The target is a four-helix bundle protein from Sphingobacterium, possibly a single domain of it.

Target sequence: MEQEKTFERMKIIITQIGDCLGQEIDRDNPDEVLGKLQELASIQSTASYCLATAKQLHNSKIAQLLVSELYKGYTATDRKLIFLEVAKEEMFYLNLIDRYVANISHSIESLRSILSFKKHEIDQSRYQTT

Starting minibinder sequence: DNLRAVHRVTLEKAVVTVYEDDDGDLWIEQEKNGRIVDPPTDMSGILTDDNPRDIAQVVAELLDQ

Backbone model:
């Protein structure tokens, strides 16, 4: 109920983060690089919150399955298969946002390096014209 | 099957223990009122290293009821 509303909101936010990460920019245009850096930085805390939320929702789901008497008559192997199927959506979004958090960090670092290299080239060119 | 206890939650009626095997996979054991109600169960692919404390706490709280 309350967790289900949280899960639906989280899925929307994760989709929005994925859309942000998939947007192409002209990496030779410093203004586009800077704009993307600002955008990625602005969503970084939201992505980290979504990761923590996804971990909590997955943990809660698995804990409920573990204590449930419905599955304690099955073998450990069968219970694992059942739990993977029953909690597959929670696991999917956990893995997805975990990947997106890493991708945000890697994209920020990559774009910073591009911007730093462009500034160095400009500085070197100015000194050489004298 | 060399299981090492990596986390344990002890409440009034429930004890939940998380074990790690030689491959780094996690197993969960449930005890209630001094009896093992669920022996160590292989949770590889379901539990991660990031989750052992949190899931053990939630399981123990649910079991303690």
């Amino acid at each position: 109920m309350e967790q289900e509303k949280t899960f639906e909101r989280m899925k929307i936010i994760i989709t929005q983060i994925g859309d942000c990460l998939g947007q192409e920019i002209d990496r030779d245009n410093p203004d586009e690089v800077l704009g993307k850096l600002q955008e990625l930085a602005s969503i970084q805390s939201t992505a980290s919150y979504c990761l923590a939320t996804a971990k909590q929702l997955h943990n809660s789901k698995i804990a409920q399955l573990l204590v449930s008497e419905l599955y304690k008559g099955y073998t450990a192997t069968d219970r694992k298969l059942i739990f993977l199927e029953v909690a597959k959506e929670e696991m999917f979004y956990l893995n997805l946002i975990d990947r997106y958090v890493a991708n945000i960090s890697h994209s920020i670092e990559s774009l910073r390096s591009i911007l730093s290299f462009k500034k160095h080239e400009i500085d070197q060119s100015r000194y050489q014209t004298t | 099957d060399n299981l090492r206890a990596v986390h344990r939650v002890t409440l009034e009626k429930a004890v939940v223990t998380v074990y790690e095997d030689d491959d780094g996979d996690l197993w969960i054991e449930q005890e209630k009122n001094g009896r093992i109600v669920d022996p160590p169960t292989d949770m590889s692919g379901i539990l991660t290293d990031d989750n052992p404390r949190d899931i053990a706490q939630v399981v123990a709280e649910l079991l303690d009821q």

All structures and effects described here were predicted by modelling and, however plausible, have not been checked by experiment.

The first trial, I55Y in the binder's helix, left predicted affinity about the same, so the starting design remained the reference. The isoleucine had packed against target N59 and I62. Tyrosine kept N59 but exchanged I62 for A63, also hydrogen bonding to its backbone. Binder T48 and V59 gained contacts while V58 lost its own, and these exchanges apparently balanced out.

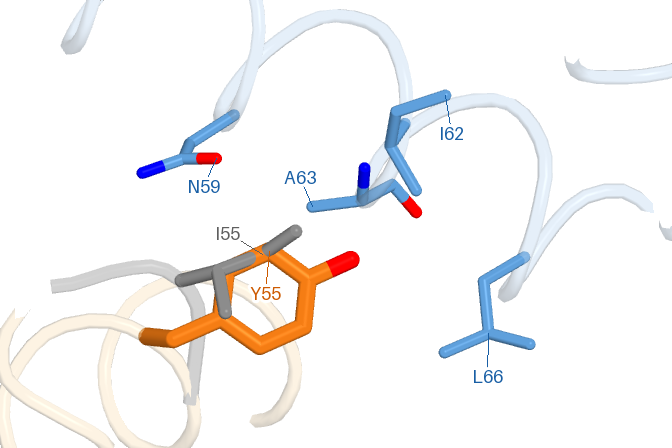
I55Y beside target N59, I62, A63 and L66, with the old side chain in gray, the new one in orange and target residues in blue. In every panel, a dashed line is a polar contact in that particular model; some don't hold up in repeat predictions, and the text doesn't count them.

L62N, further along that helix, also made little difference to predicted affinity. Asparagine lay against target A63, Q64 and V67 just as leucine had, suggesting that this position did not need a hydrophobic side chain. Elsewhere, binder T48 and V59 gained contacts and I55 lost target I62.

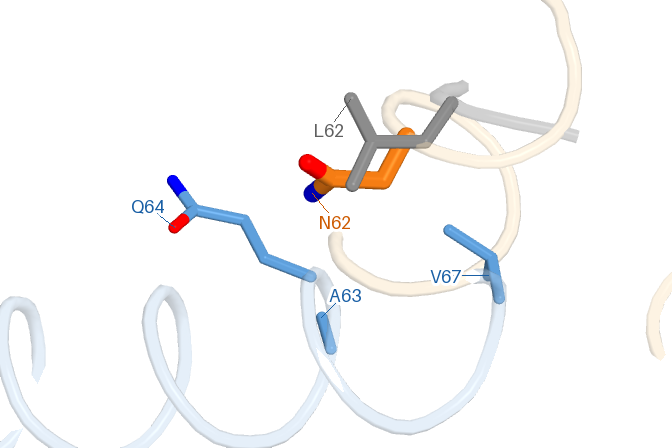
L62N with target A63, Q64 and V67.

The neighboring mutation L63P was predicted to destabilize the complex severely. Binder L63 had rested on target V67, but the variant could not be placed reliably on the target. Proline lacks the amide hydrogen needed for helical hydrogen bonding, so it may have distorted the end of the helix.

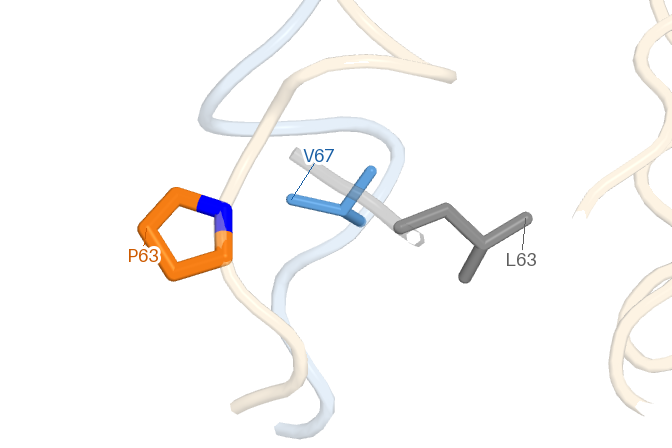
L63P overlaid on the reference pose, near target V67.

With L63V, predicted affinity was essentially unchanged. The shorter valine only grazed target V67. Since weakening this contact cost so little, the proline's effect more likely arose from the backbone than from lost packing.

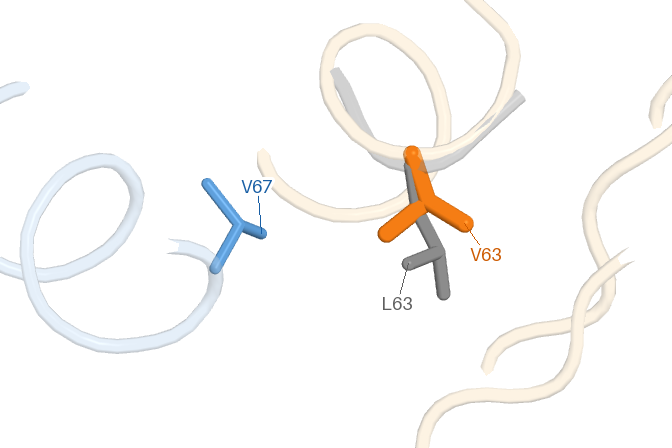
L63V with target V67.

V37D, in the binder's fourth strand, had no clear effect on predicted affinity. Valine had only brushed target K72, and aspartate formed no lasting contact despite its complementary charge. Instead, binder D38 switched its salt bridge from target R79 to K72, while binder Q30 and T41 settled against target L66.

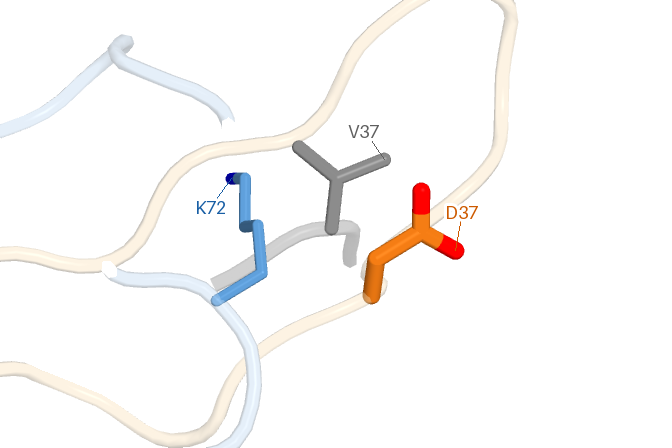
V37D with target K72.

The V59F variant was expected to be a much weaker binder. In the binder's helix, valine had packed on target A63; with phenylalanine, no convincing bound arrangement emerged. A small side chain facing an alanine lets two helices approach closely, and the aromatic ring probably did not fit between them.

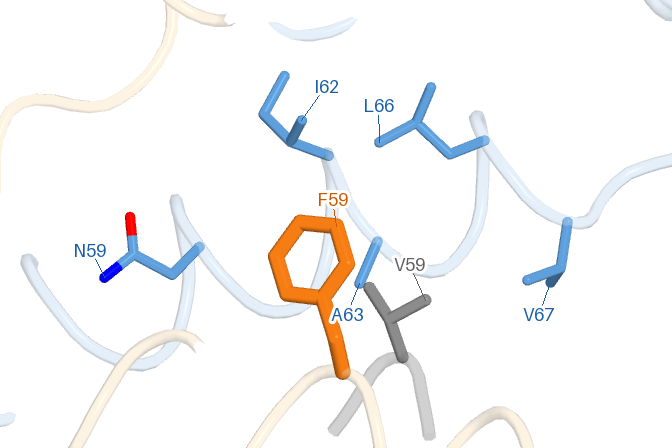
V59F among target N59, I62, A63, L66 and V67.

Predicted affinity fell sharply with I46R. This isoleucine, in the binder's loop, had nestled among target I62, K80, F83 and L84, and the variant had no dependable pose. Arginine would put a long, charged side chain into a largely hydrophobic patch, next to an already positive lysine, which plausibly explains the loss.

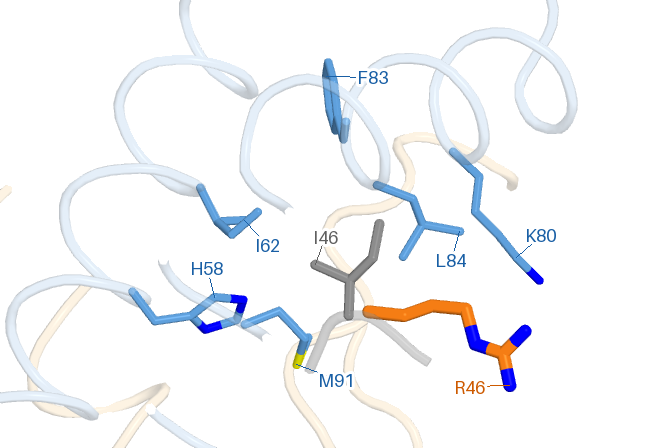
I46R overlaid on the reference pose, among target H58, I62, K80, F83, L84 and M91.

At the next loop position, L47Q left predicted affinity much as it was. Leucine had made only glancing contact with target I62, and glutamine made no consistent contact, while binder V59 picked up target L66. Unlike its neighbor, L47 seemed to contribute little directly.

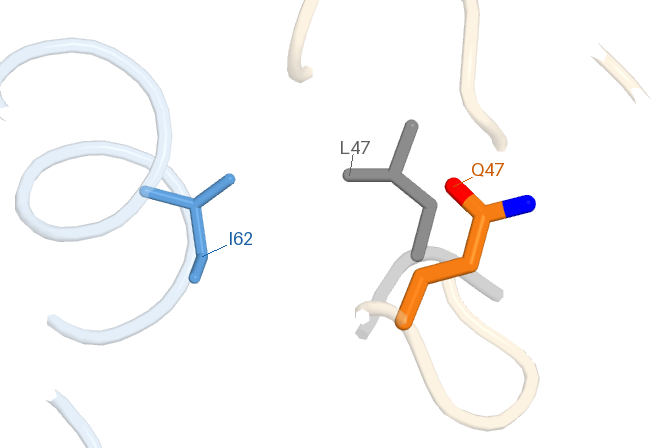
L47Q with target I62.

L62R was predicted neither to stabilize nor to destabilize the complex appreciably. Arginine preserved the packing on target A63, Q64 and V67 and added a hydrogen bond to S60, and binder T48 reached target L94. An exposed hydrogen bond competes with water, which may be why it brought no gain.

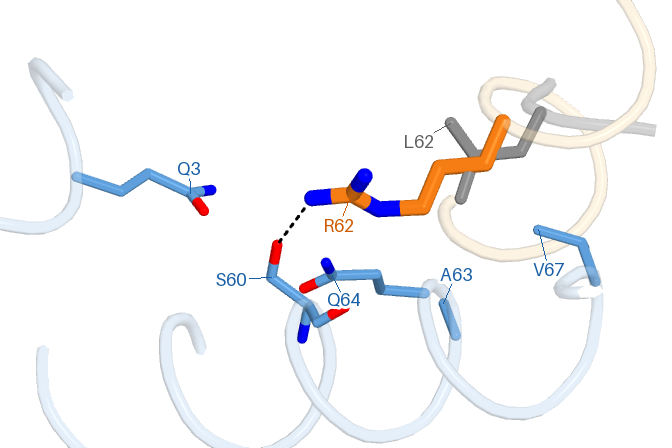
L62R with target Q3, S60, A63, Q64 and V67.

Predicted affinity held steady with G45E in the binder's loop. Glycine had skimmed target L84 and M91. Glutamate did likewise and also came near K80, but formed no salt bridge. There appeared to be room for a side chain here, though little for this one to grip.

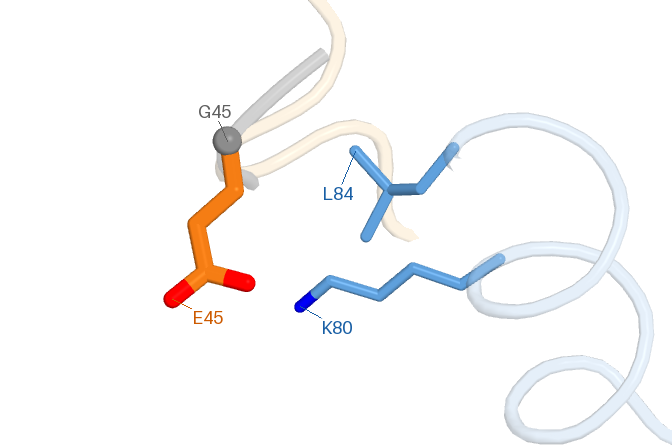
G45E with target K80 and L84.

Q30S, in the binder's third strand, lowered predicted affinity. Glutamine had hydrogen bonded to the backbone of target L66, whereas serine made no persistent contact, presumably being too short to reach. Binder D38 traded its packing on target K72 for a salt bridge, which evidently did not compensate.

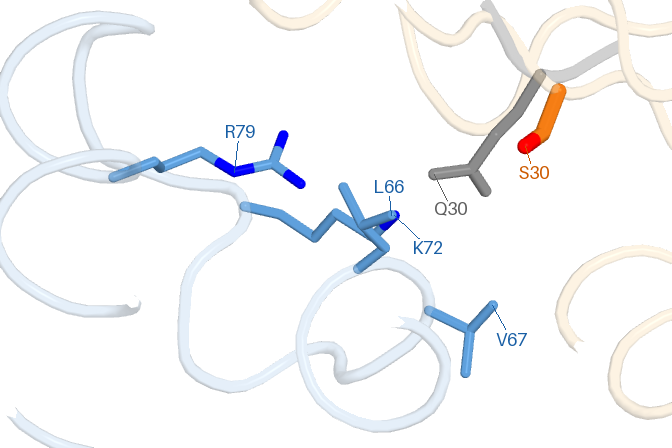
Q30S with target L66, V67, K72 and R79.

D54N, in the binder's helix, produced no real shift in predicted affinity. Aspartate and asparagine both lay just within reach of target N59, and binder T48 gained contact with target L94. The negative charge at this peripheral position seemed dispensable.

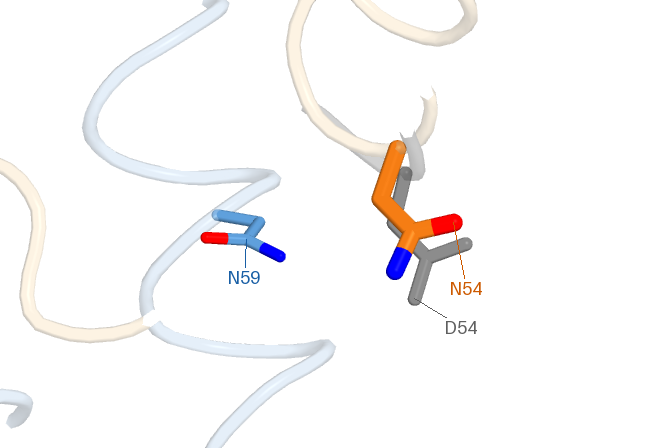
D54N with target N59.

The D54Y variant was likewise expected to bind about as well as the reference. Tyrosine turned the faint contact into packing against target Q56 and N59, and binder T48 again met target L94, but binder I55 lost target I62. Extra packing on polar residues at the rim may have been worth little, or been offset by that loss.

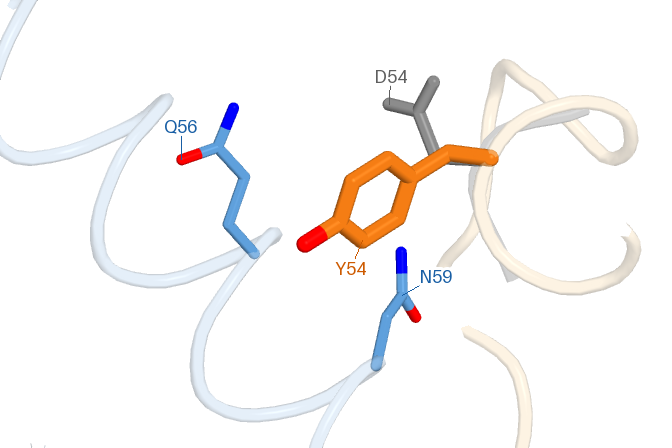
D54Y with target Q56 and N59.

With E20Q, in the binder's second strand, predicted affinity was higher, and this variant became the reference. Neither glutamate nor glutamine maintained contact with the target, so the contacts do not explain the gain. Removing a negative charge from an acidic binder might have eased repulsion within it, but that is conjecture.

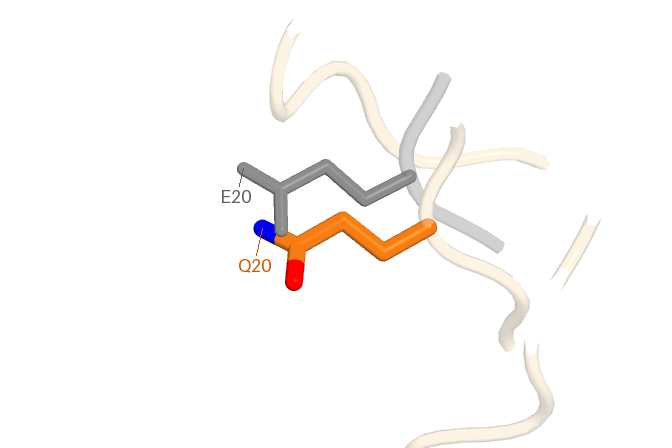
E20Q, with no target residue close enough to be drawn.

I46R, now made in the design carrying Q20, again caused a large decrease in predicted affinity. In this reference, the isoleucine packed on target I62, K80, F83 and L84, and its backbone hydrogen bonded to target H58. Arginine once more left the binding pose unresolved, reinforcing the inference that this patch disfavors a bulky positive side chain.

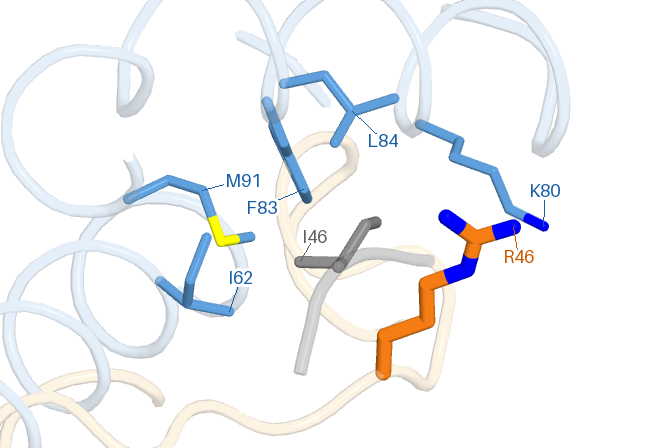
I46R overlaid on the reference pose, among target I62, K80, F83, L84 and M91.

P52Y, near the start of the binder's helix, was predicted to stabilize the complex, and joined E20Q in the new reference. Neither side chain had a lasting contact with the target, and binder S44 lost a hydrogen bond to target K80, so the contacts offer no explanation. An indirect effect on the helix or the preceding loop is possible.

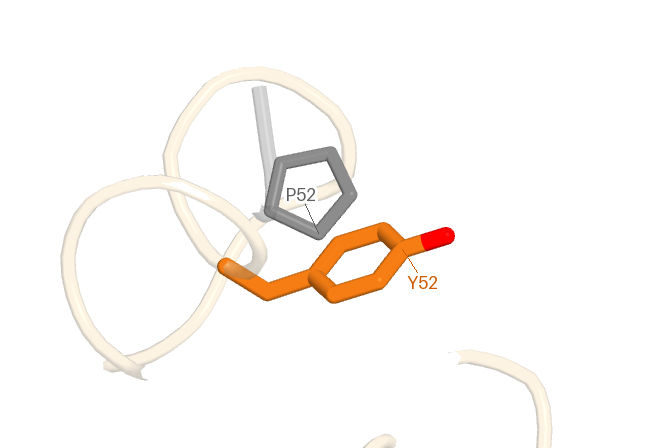
P52Y, with no target residue near enough to be shown.

D42A, in the binder's loop, scarcely altered predicted affinity. Aspartate had formed a salt bridge with target K80, while alanine only lightly touched A76 and K80. Surface salt bridges often yield little once the cost of shedding water is paid, and this may have been such a case.

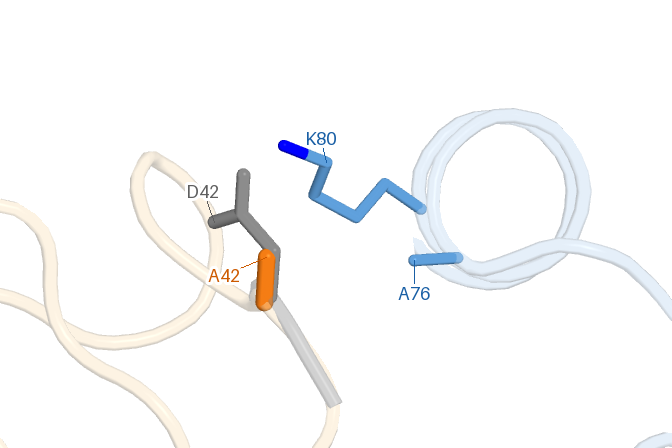
D42A with target A76 and K80.

For V58A, in the binder's helix, predicted affinity stayed roughly level. Valine had packed on target A63, which alanine only just reached. The loss was probably tolerable because binder V59 and L62 also covered that residue.

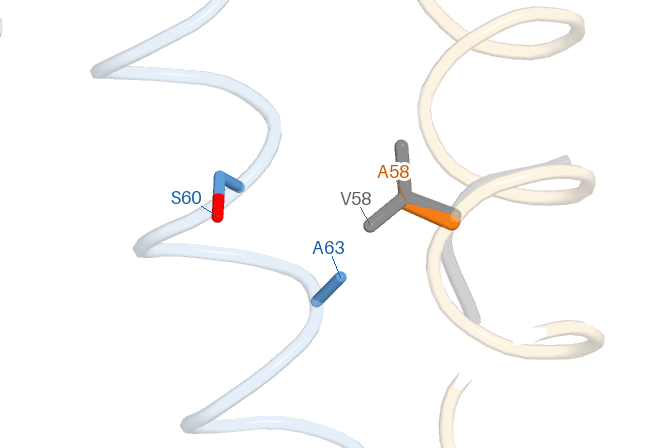
V58A with target S60 and A63.

The best design overall carried E20Q and P52Y. It had a confidently modelled interface and was expected to be a much stronger binder than the starting design, although neither changed residue made steady contact with the target.

Final sequence: DNLRAVHRVTLEKAVVTVYQDDDGDLWIEQEKNGRIVDPPTDMSGILTDDNYRDIAQVVAELLDQ

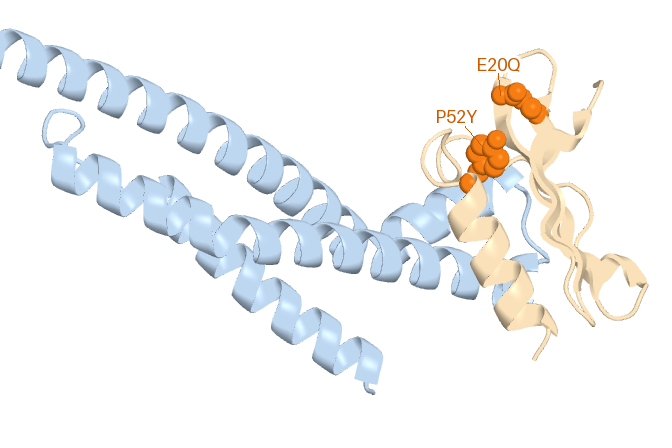
The whole final complex, with the target in pale blue, the binder in pale orange and the side chains of E20Q and P52Y as orange spheres.

Against this target, the predictions favored a binder that covered the helical surface formed by target I62, A63, L66, V67, K80, F83 and L84. Three binder positions stood out. Position 46 suited a hydrophobic side chain such as isoleucine, set against target I62, K80 and L84. Position 59 suited a compact one such as valine, which in the final model lay on target A63, L66 and V67. Position 30 favored glutamine, long enough to hydrogen bond to the backbone of target L66 and, in the final model, to K72. Binder I28, T41 and M43 supplied further packing, D38 paired with target R79, and the S44 backbone bonded to target K80, but these residues were never mutated.

The predictions argued against arginine at binder position 46, a bulky ring at 59, proline at 63 and a side chain as short as serine at 30. They tolerated the substitutions tried at 37, 42, 45, 47, 54, 55, 58 and 62, as well as valine at 63, but added hydrogen bonds or packing at these sites brought no clear benefit. What they favored was keeping the central contacts intact, together with glutamine at 20 and tyrosine at 52, away from the contact surface.